# Side-chain substitutions in an antibody Fv directed at a RelE/ParE family toxin

The starting design is an antibody Fv that rests, mainly through its heavy-chain loops, against a RelE/ParE family toxin from a type II toxin-antitoxin system of an unclassified Brevundimonas. All structures and binding changes described here are computed predictions, not experimental observations.

Target sequence: MEIASIRHKALRQFAETGRSKGLPAALVGRLTNILAYIDAIATEDELLFPPNFGAHRLTGDRAGVWSLVLTRNWRLTFRVTPDLEIEDMDLEDYH

Starting design: VH: QVQLQESGPGLVAPSQSLSITCTVSGFKLFLYRLNWVRQPPGKGLEWLGMIGMLDITTYNSALKSRLSISKDNSKSQVFLKMNSLHTDDTARYYCARDKHGRFDYWGQGTTVTVSS VL: DIVLTQSPASLSASVGETVTITCRASGNINNYLAWYQQKQGKSPQLLVYYADKLADGVPSRFSGSGSGTQYSLKINSLQPDDFGSYYCQHQNGFTVTFGGGTKLEIK

Predicted starting complex, target first:
Amino acid sequence: MEIASIRHKALRQFAETGRSKGLPAALVGRLTNILAYIDAIATEDELLFPPNFGAHRLTGDRAGVWSLVLTRNWRLTFRVTPDLEIEDMDLEDYH
Amino acid sequence: QVQLQESGPGLVAPSQSLSITCTVSGFKLFLYRLNWVRQPPGKGLEWLGMIGMLDITTYNSALKSRLSISKDNSKSQVFLKMNSLHTDDTARYYCARDKHGRFDYWGQGTTVTVSS
Amino acid sequence: DIVLTQSPASLSASVGETVTITCRASGNINNYLAWYQQKQGKSPQLLVYYADKLADGVPSRFSGSGSGTQYSLKINSLQPDDFGSYYCQHQNGFTVTFGGGTKLEIK
């Protein structure tokens, strides 16, 4: 699926250049694997196939937002458009 | 406006290497996969390979040993290198933007002739 | 790897006729099939994606259909501007393949 926009500045720089400055070092390997997988898949349902991603949609005032588990305290979040583009990709700290 | 333009050497001798540059505009290169496709004179389309996020590449298995794809996101350029050329590599070479399993924008292509 | 077999390899038809081009996959491709038109001396142009979705600006006289391993492109009311070559294409997340092409000549 195409990633149309990345909200998080350090994550956008990582995707663009491979530079990981501004990202927690513990996240870099997992972000690489998740971004490569997302880039390669064709359908929204494929987000659910890796059981270790913990992928699910949020509820309440964030209904429709996808959340993937990076670590116990960190999430990767984004929307999927009707045209199967990923928008507003962000990195969230759940401390 | 989305645009792609290929630039290549035109004529190359056998056993040498081919280098082609695809220059893109109207979109952020790092967000998309870019594909290389060639077409020999009077023949069909042949996919060569692609490059995506974090410079992850995949190649046509029959050609993989001779191909290298790279890019420079800051220059909006994608590069194709093919080693050990022979006359069967004579073709028009295209780059194409990949939108979820569909190539929605193509360059005009550049013709490469492999001849003595 | 998936192999795509197009048929016919070439065909001739008159303006106003309806033609159908077929694409057979060597395994189930779950509708991940696109169709491209290539006019003489031009770059390919996307016509259909996901088996039956028309790309923006494509006339409704073009239609795609099929499922599993069998797919078709239909051109109703053939126009002089429709001559050229047609290619089917499949992509999974890692590899791309094209059919051998169909050359459409207008009588």

Numbering is sequential along each chain and follows no antibody scheme. Heavy-chain Phe30, Leu31, Met53 and Leu54 cover a largely nonpolar patch that includes target Ile3, Ala4, Ala15 and Leu35. Heavy-chain Arg33 meets target Asp39, while Lys99 and His100 of CDR-H3 lie against target Glu2. Light-chain Tyr32 and Phe94 touch the target at Ala40, Ala42 and Thr43. Each trial modifies the incumbent, the best design so far, and is compared with it.

## 1. Heavy-chain p.Leu34Ile

Leu34 of CDR-H1, which has no persistent target contact, becomes isoleucine. The substitution is predicted to be neutral, and the incumbent stands. Isoleucine also stays clear of the target, which probably explains the indifference.

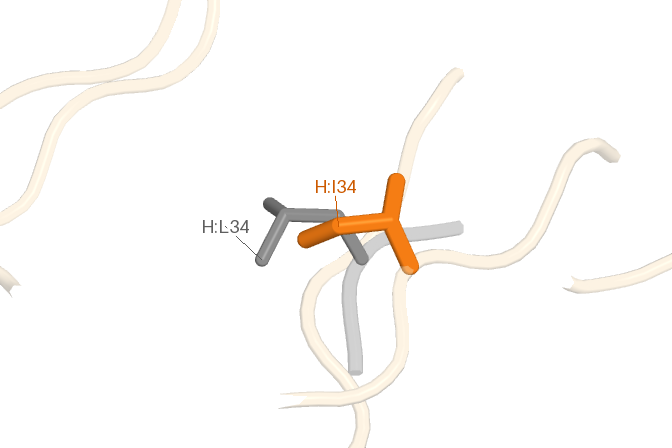
Heavy-chain p.Leu34Ile, with the old side chain gray and the new one orange; target residues, blue in close-ups, are too distant to appear here. Here and below, any dashes link polar atoms that lie close in one sampled model; the description keeps to bonds found in a majority of the models.

## 2. Heavy-chain p.His100Phe

Phenylalanine replaces His100 of CDR-H3, which lies against target Met1, Glu2 and Leu84. Predicted affinity decreases, so histidine stays. The variant cannot be placed reliably, but a ring without hydrogen-bonding groups may suit this acidic neighbourhood poorly.

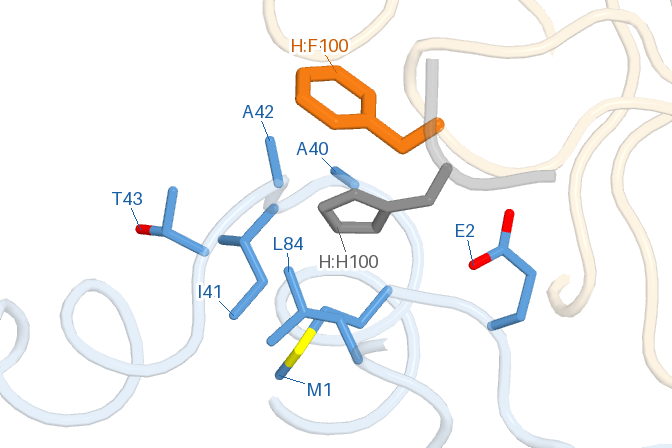
Heavy-chain p.His100Phe laid onto the earlier design's pose, with target residues including Met1, Glu2 and Leu84.

## 3. Heavy-chain p.Gly52Arg

Gly52 of CDR-H2 only grazes target Asp39. Arginine here is predicted to be beneficial and enters the incumbent. It forms a salt bridge with Asp39, as heavy-chain Arg33 now does too, although the backbone of heavy-chain Met53 loses its hydrogen bond to that residue. Better charge pairing with this helical aspartate probably outweighs the loss.

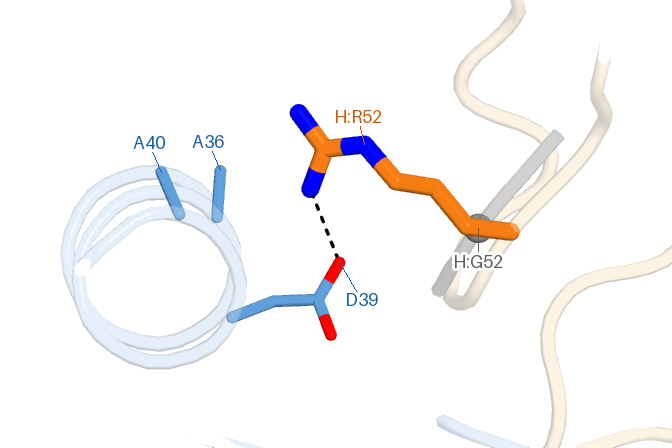
Heavy-chain p.Gly52Arg beside target Ala36, Asp39 and Ala40.

## 4. Heavy-chain p.His100Gln

His100 now contacts target Glu2 and Glu85, hydrogen bonding to the former through its backbone and also to the latter. With glutamine, predicted affinity increases, and the substitution is kept. Gln100 retains the Glu2 bond and gains one to the backbone of target Asp83, while heavy-chain Lys99 forms a salt bridge with Glu85. Given the phenylalanine result, this position appears to reward flexible hydrogen bonding over aromatic bulk.

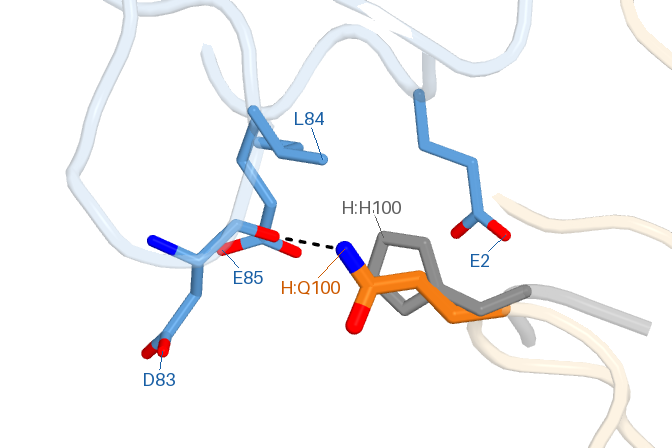
Heavy-chain p.His100Gln with target Glu2, Asp83, Leu84 and Glu85.

## 5. Heavy-chain p.Leu31Glu

Leu31 of CDR-H1, resting against target Ala4, becomes glutamate. This is predicted to be strongly deleterious and is discarded. No dependable structure emerges; a plausible cause is the cost of placing a carboxylate against a nonpolar surface.

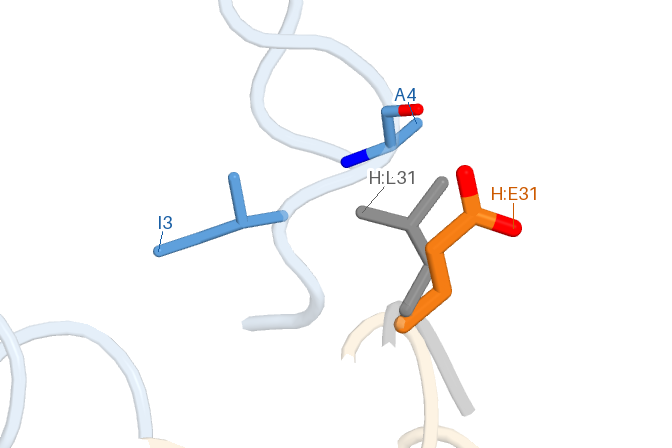
Heavy-chain p.Leu31Glu near target Ile3 and Ala4.

## 6. Heavy-chain p.Met53Leu

Met53 of CDR-H2 touches target Ile3 and Ala15. Leucine is predicted to be helpful and is carried forward. It lies against target Asp39 instead, and heavy-chain Leu31 gains contact with Ile3. The shorter, branched side chain may let the two loops settle more snugly.

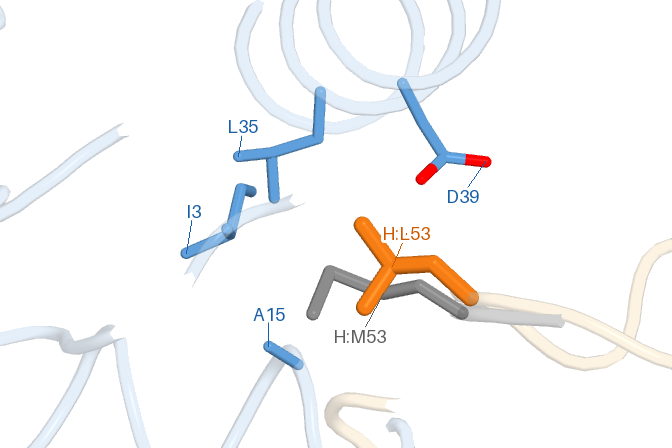
Heavy-chain p.Met53Leu among target Ile3, Ala15, Leu35 and Asp39.

## 7. Heavy-chain p.Lys99Tyr

Tyrosine replaces Lys99, the CDR-H3 salt-bridge partner of target Glu85. The change is predicted to be harmful, and lysine remains. Tyr99 contacts target Glu2 and Glu85 and hydrogen bonds to the latter, which in this background apparently fails to repay the lost charge pair.

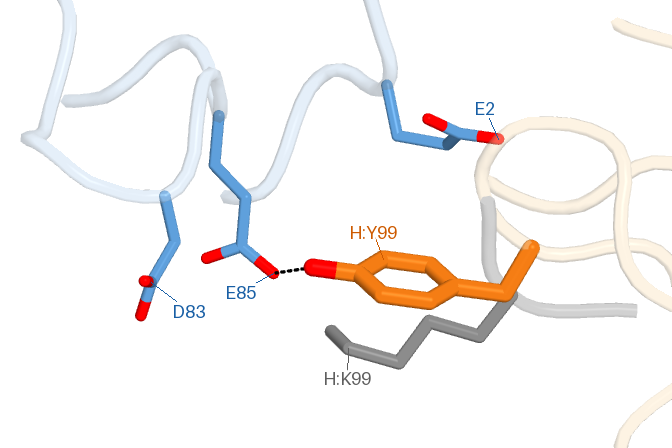
Heavy-chain p.Lys99Tyr with target Glu2, Asp83 and Glu85.

## 8. Heavy-chain p.Arg52Ala

Arg52, which pairs with target Asp39, becomes alanine. Predicted affinity decreases sharply, leaving the incumbent in place. The variant's pose is uncertain, but alanine cannot form a salt bridge, so the result supports the inference that this pairing anchors CDR-H2.

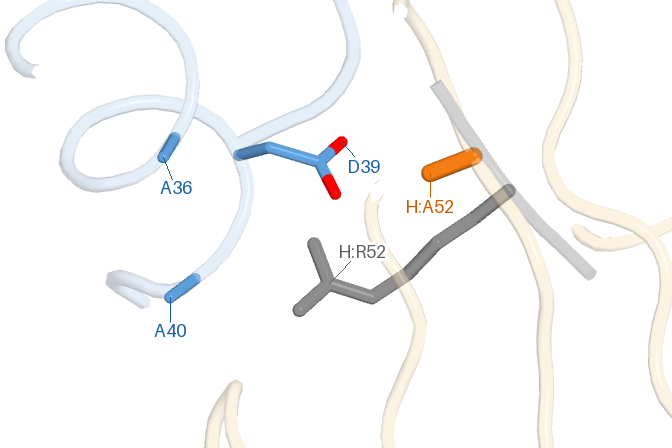
Heavy-chain p.Arg52Ala beside target Ala36, Asp39 and Ala40.

## 9. Heavy-chain p.Arg33Lys/p.Lys99Tyr

Arg33 of CDR-H1 touches target Glu2 and engages both the carboxylate and backbone of target Asp39; Lys99 pairs with target Glu85. Together, the substitutions are predicted to be neutral, and neither is adopted. Lys33 keeps both Asp39 interactions and adds a salt bridge to Glu2, while Tyr99 repeats its trial 7 contacts. The new bridge may offset the one lost at Glu85.

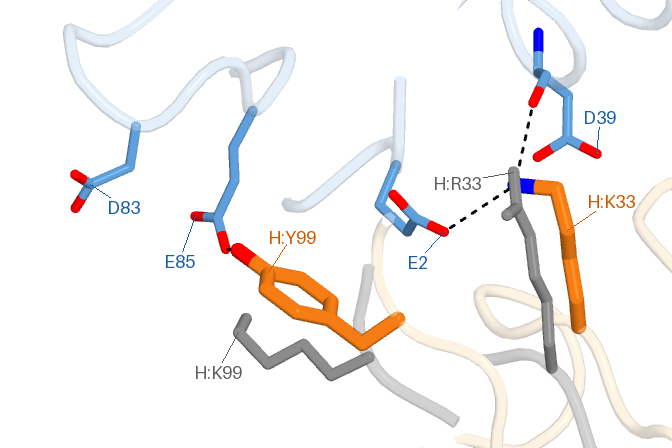
Heavy-chain p.Arg33Lys/p.Lys99Tyr with target Glu2, Asp39, Asp83 and Glu85.

## 10. Light-chain p.Tyr32Phe

In the incumbent, Tyr32 of CDR-L1 no longer touches the target consistently. Removing its hydroxyl is predicted to be harmless but brings no clear gain, so tyrosine stays. Phenylalanine is likewise disengaged, probably explaining the result, although heavy-chain Lys99 gains a salt bridge to target Glu2.

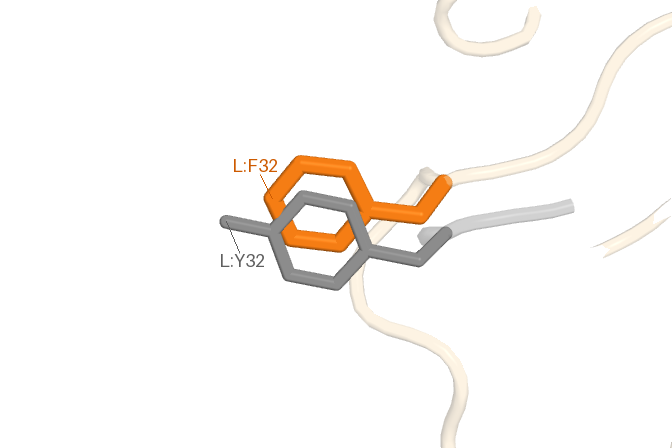
Light-chain p.Tyr32Phe, with no target residue near enough to draw.

## 11. Heavy-chain p.Asp98Val/light-chain p.Gln91Ile

Heavy-chain Asp98, in CDR-H3, holds a negative charge near target Glu2, whereas light-chain Gln91, in CDR-L3, has no lasting target contact. Changing them to valine and isoleucine is predicted to be strongly beneficial, and both substitutions join the incumbent.

Val98 merely brushes Glu2, and Ile91 remains off the target. However, Glu2 gains a salt bridge from heavy-chain Lys99 and a hydrogen bond from heavy-chain Gln100. Relief of charge repulsion is a plausible explanation, but neither substitution is tested alone, so the credit belongs to the pair.

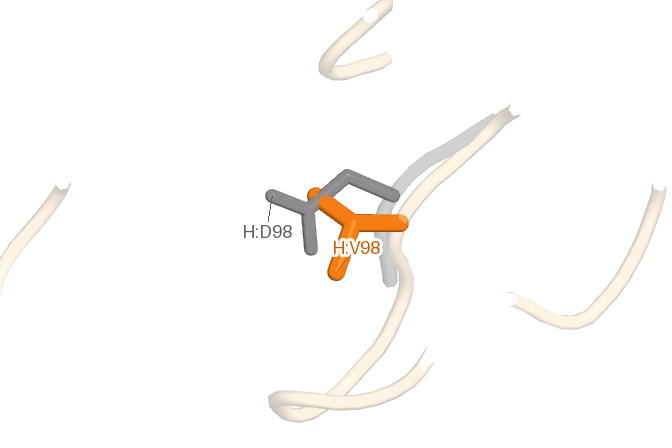
Heavy-chain p.Asp98Val, with no target residue near enough to draw.

## 12. Heavy-chain p.Arg33Lys

Arg33 now forms salt bridges with target Glu2 and Asp39 and hydrogen bonds to the Asp39 backbone. On changing it to lysine, predicted affinity decreases, and arginine is retained. Lys33 preserves these bonds, but Glu2 loses its newly acquired bonds to heavy-chain Lys99 and Gln100. Arginine's broader charged group may organize this network better; those bonds were absent from the incumbent of trial 9, where lysine was tolerated alongside Tyr99.

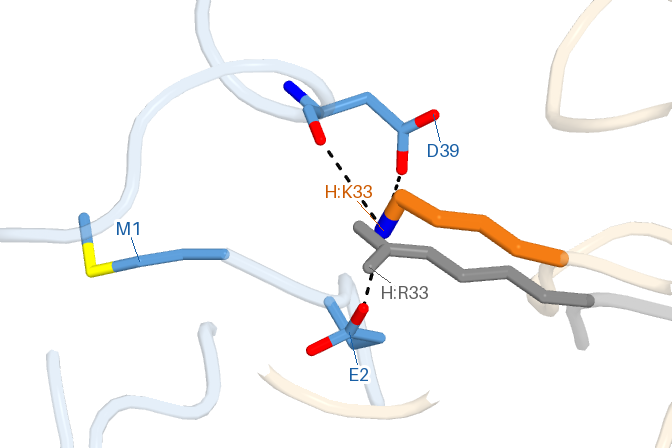
Heavy-chain p.Arg33Lys with target Met1, Glu2 and Asp39.

## 13. Heavy-chain p.Leu31Val

Valine replaces Leu31, which now sits against target Ile3. The substitution is predicted to be very harmful and is rejected. Val31 touches target Ile3 and Ala4, but heavy-chain Phe30 loses target Arg12 and Ala15, and heavy-chain Leu54 loses target Leu35. Despite some contacts gained elsewhere, the shorter side chain may shift the loops away from their preferred packing.

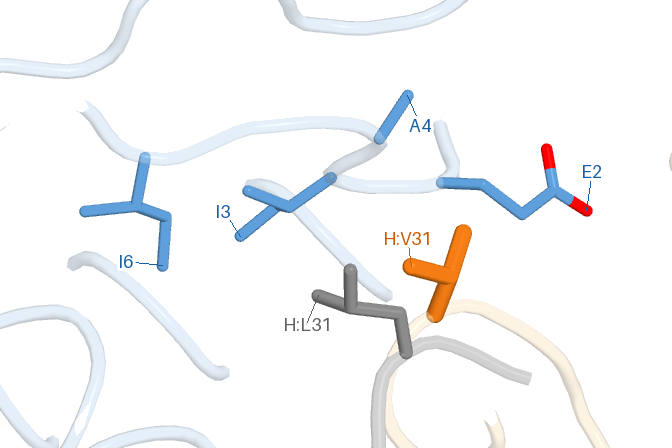
Heavy-chain p.Leu31Val near target Glu2, Ile3, Ala4 and Ile6.

## 14. Heavy-chain p.Arg52Met/p.Leu53Tyr

Arg52 and Leu53 both meet target Asp39, by charge pairing and packing respectively. Predicted affinity decreases steeply when they become methionine and tyrosine, and the incumbent stands. The new contacts cannot be assigned with confidence. Loss of the salt bridge would agree with trial 8, though tyrosine's bulk may also contribute.

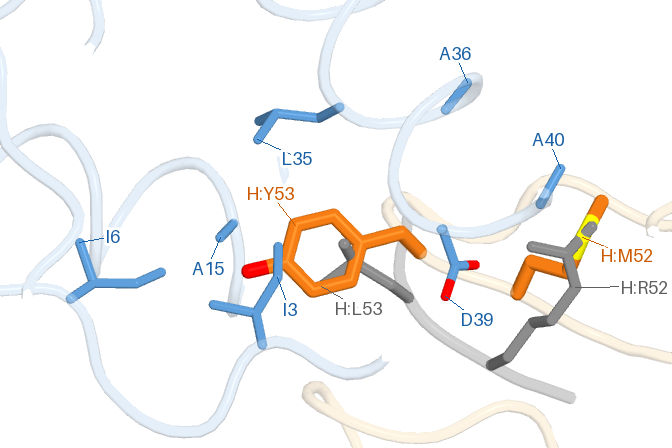
Heavy-chain p.Arg52Met/p.Leu53Tyr with target residues including Ile3, Ala15, Leu35 and Asp39.

## 15. Heavy-chain p.Leu31Tyr

Leu31, still against target Ile3, becomes tyrosine. This is predicted to be deleterious, so leucine stays. Tyr31 reaches target Ile3, Ala4, Ile6 and Glu16, hydrogen bonding to the last. Meanwhile, heavy-chain Phe30 loses target Arg12, and heavy-chain Asn73 loses its bond to the Glu16 backbone. The larger ring seems to gain contacts at its neighbours' expense.

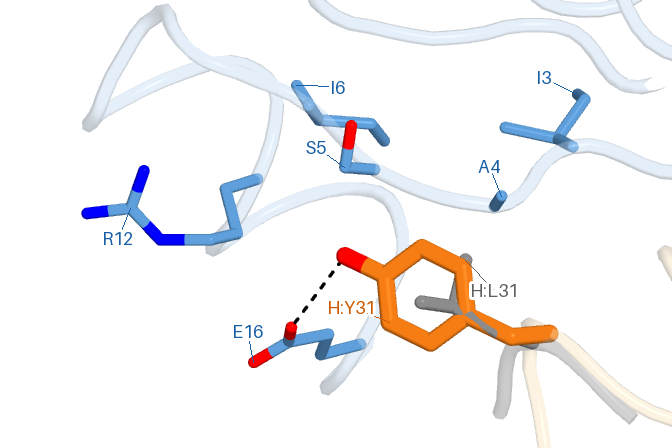
Heavy-chain p.Leu31Tyr with target residues including Ile3, Ala4, Ile6 and Glu16.

## The final design and what the predictions favor

The best design is the incumbent established in trial 11. It carries heavy-chain p.Gly52Arg/p.Met53Leu/p.Asp98Val/p.His100Gln and light-chain p.Gln91Ile. Its interface is modelled with confidence, and its predicted binding is far better than that of the starting design.

Final design: VH: QVQLQESGPGLVAPSQSLSITCTVSGFKLFLYRLNWVRQPPGKGLEWLGMIRLLDITTYNSALKSRLSISKDNSKSQVFLKMNSLHTDDTARYYCARVKQGRFDYWGQGTTVTVSS VL: DIVLTQSPASLSASVGETVTITCRASGNINNYLAWYQQKQGKSPQLLVYYADKLADGVPSRFSGSGSGTQYSLKINSLQPDDFGSYYCQHINGFTVTFGGGTKLEIK

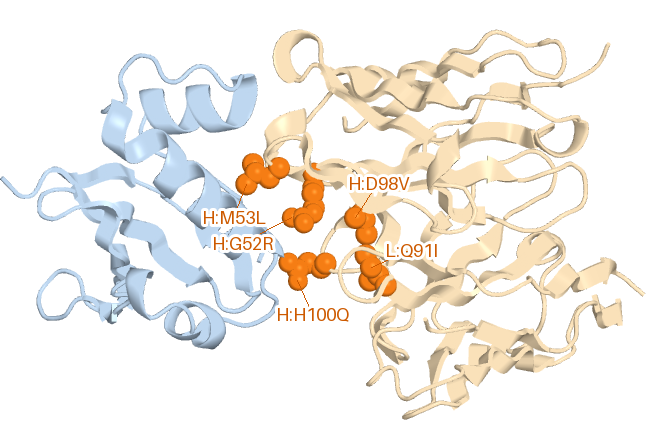
The final complex, with the target pale blue, the binder pale orange and side chains that differ from the start as orange spheres.

The predictions favor positive and polar side chains facing the target's acidic residues. On the heavy chain, Arg52 pairs with target Asp39, Arg33 spans target Asp39 and Glu2, and Lys99 spans target Glu2 and Glu85. Heavy-chain Gln100 adds hydrogen bonds to target Glu2 and the Asp83 backbone. Uncharged heavy-chain Val98 is favored in combination with light-chain Ile91.

For packing, fit appears to matter more than added contact. Leucine is preferred at heavy-chain position 31, against target Ile3, and over methionine at position 53. Heavy-chain Phe30 and Leu54 and light-chain Phe94 cover the target's helices, although alternatives there are untested. On the heavy chain, the predictions argue against removing the charge at 52, introducing lysine at 33 or tyrosine at 99 singly, placing phenylalanine at 100, or making position 31 acidic, shorter or bulkier.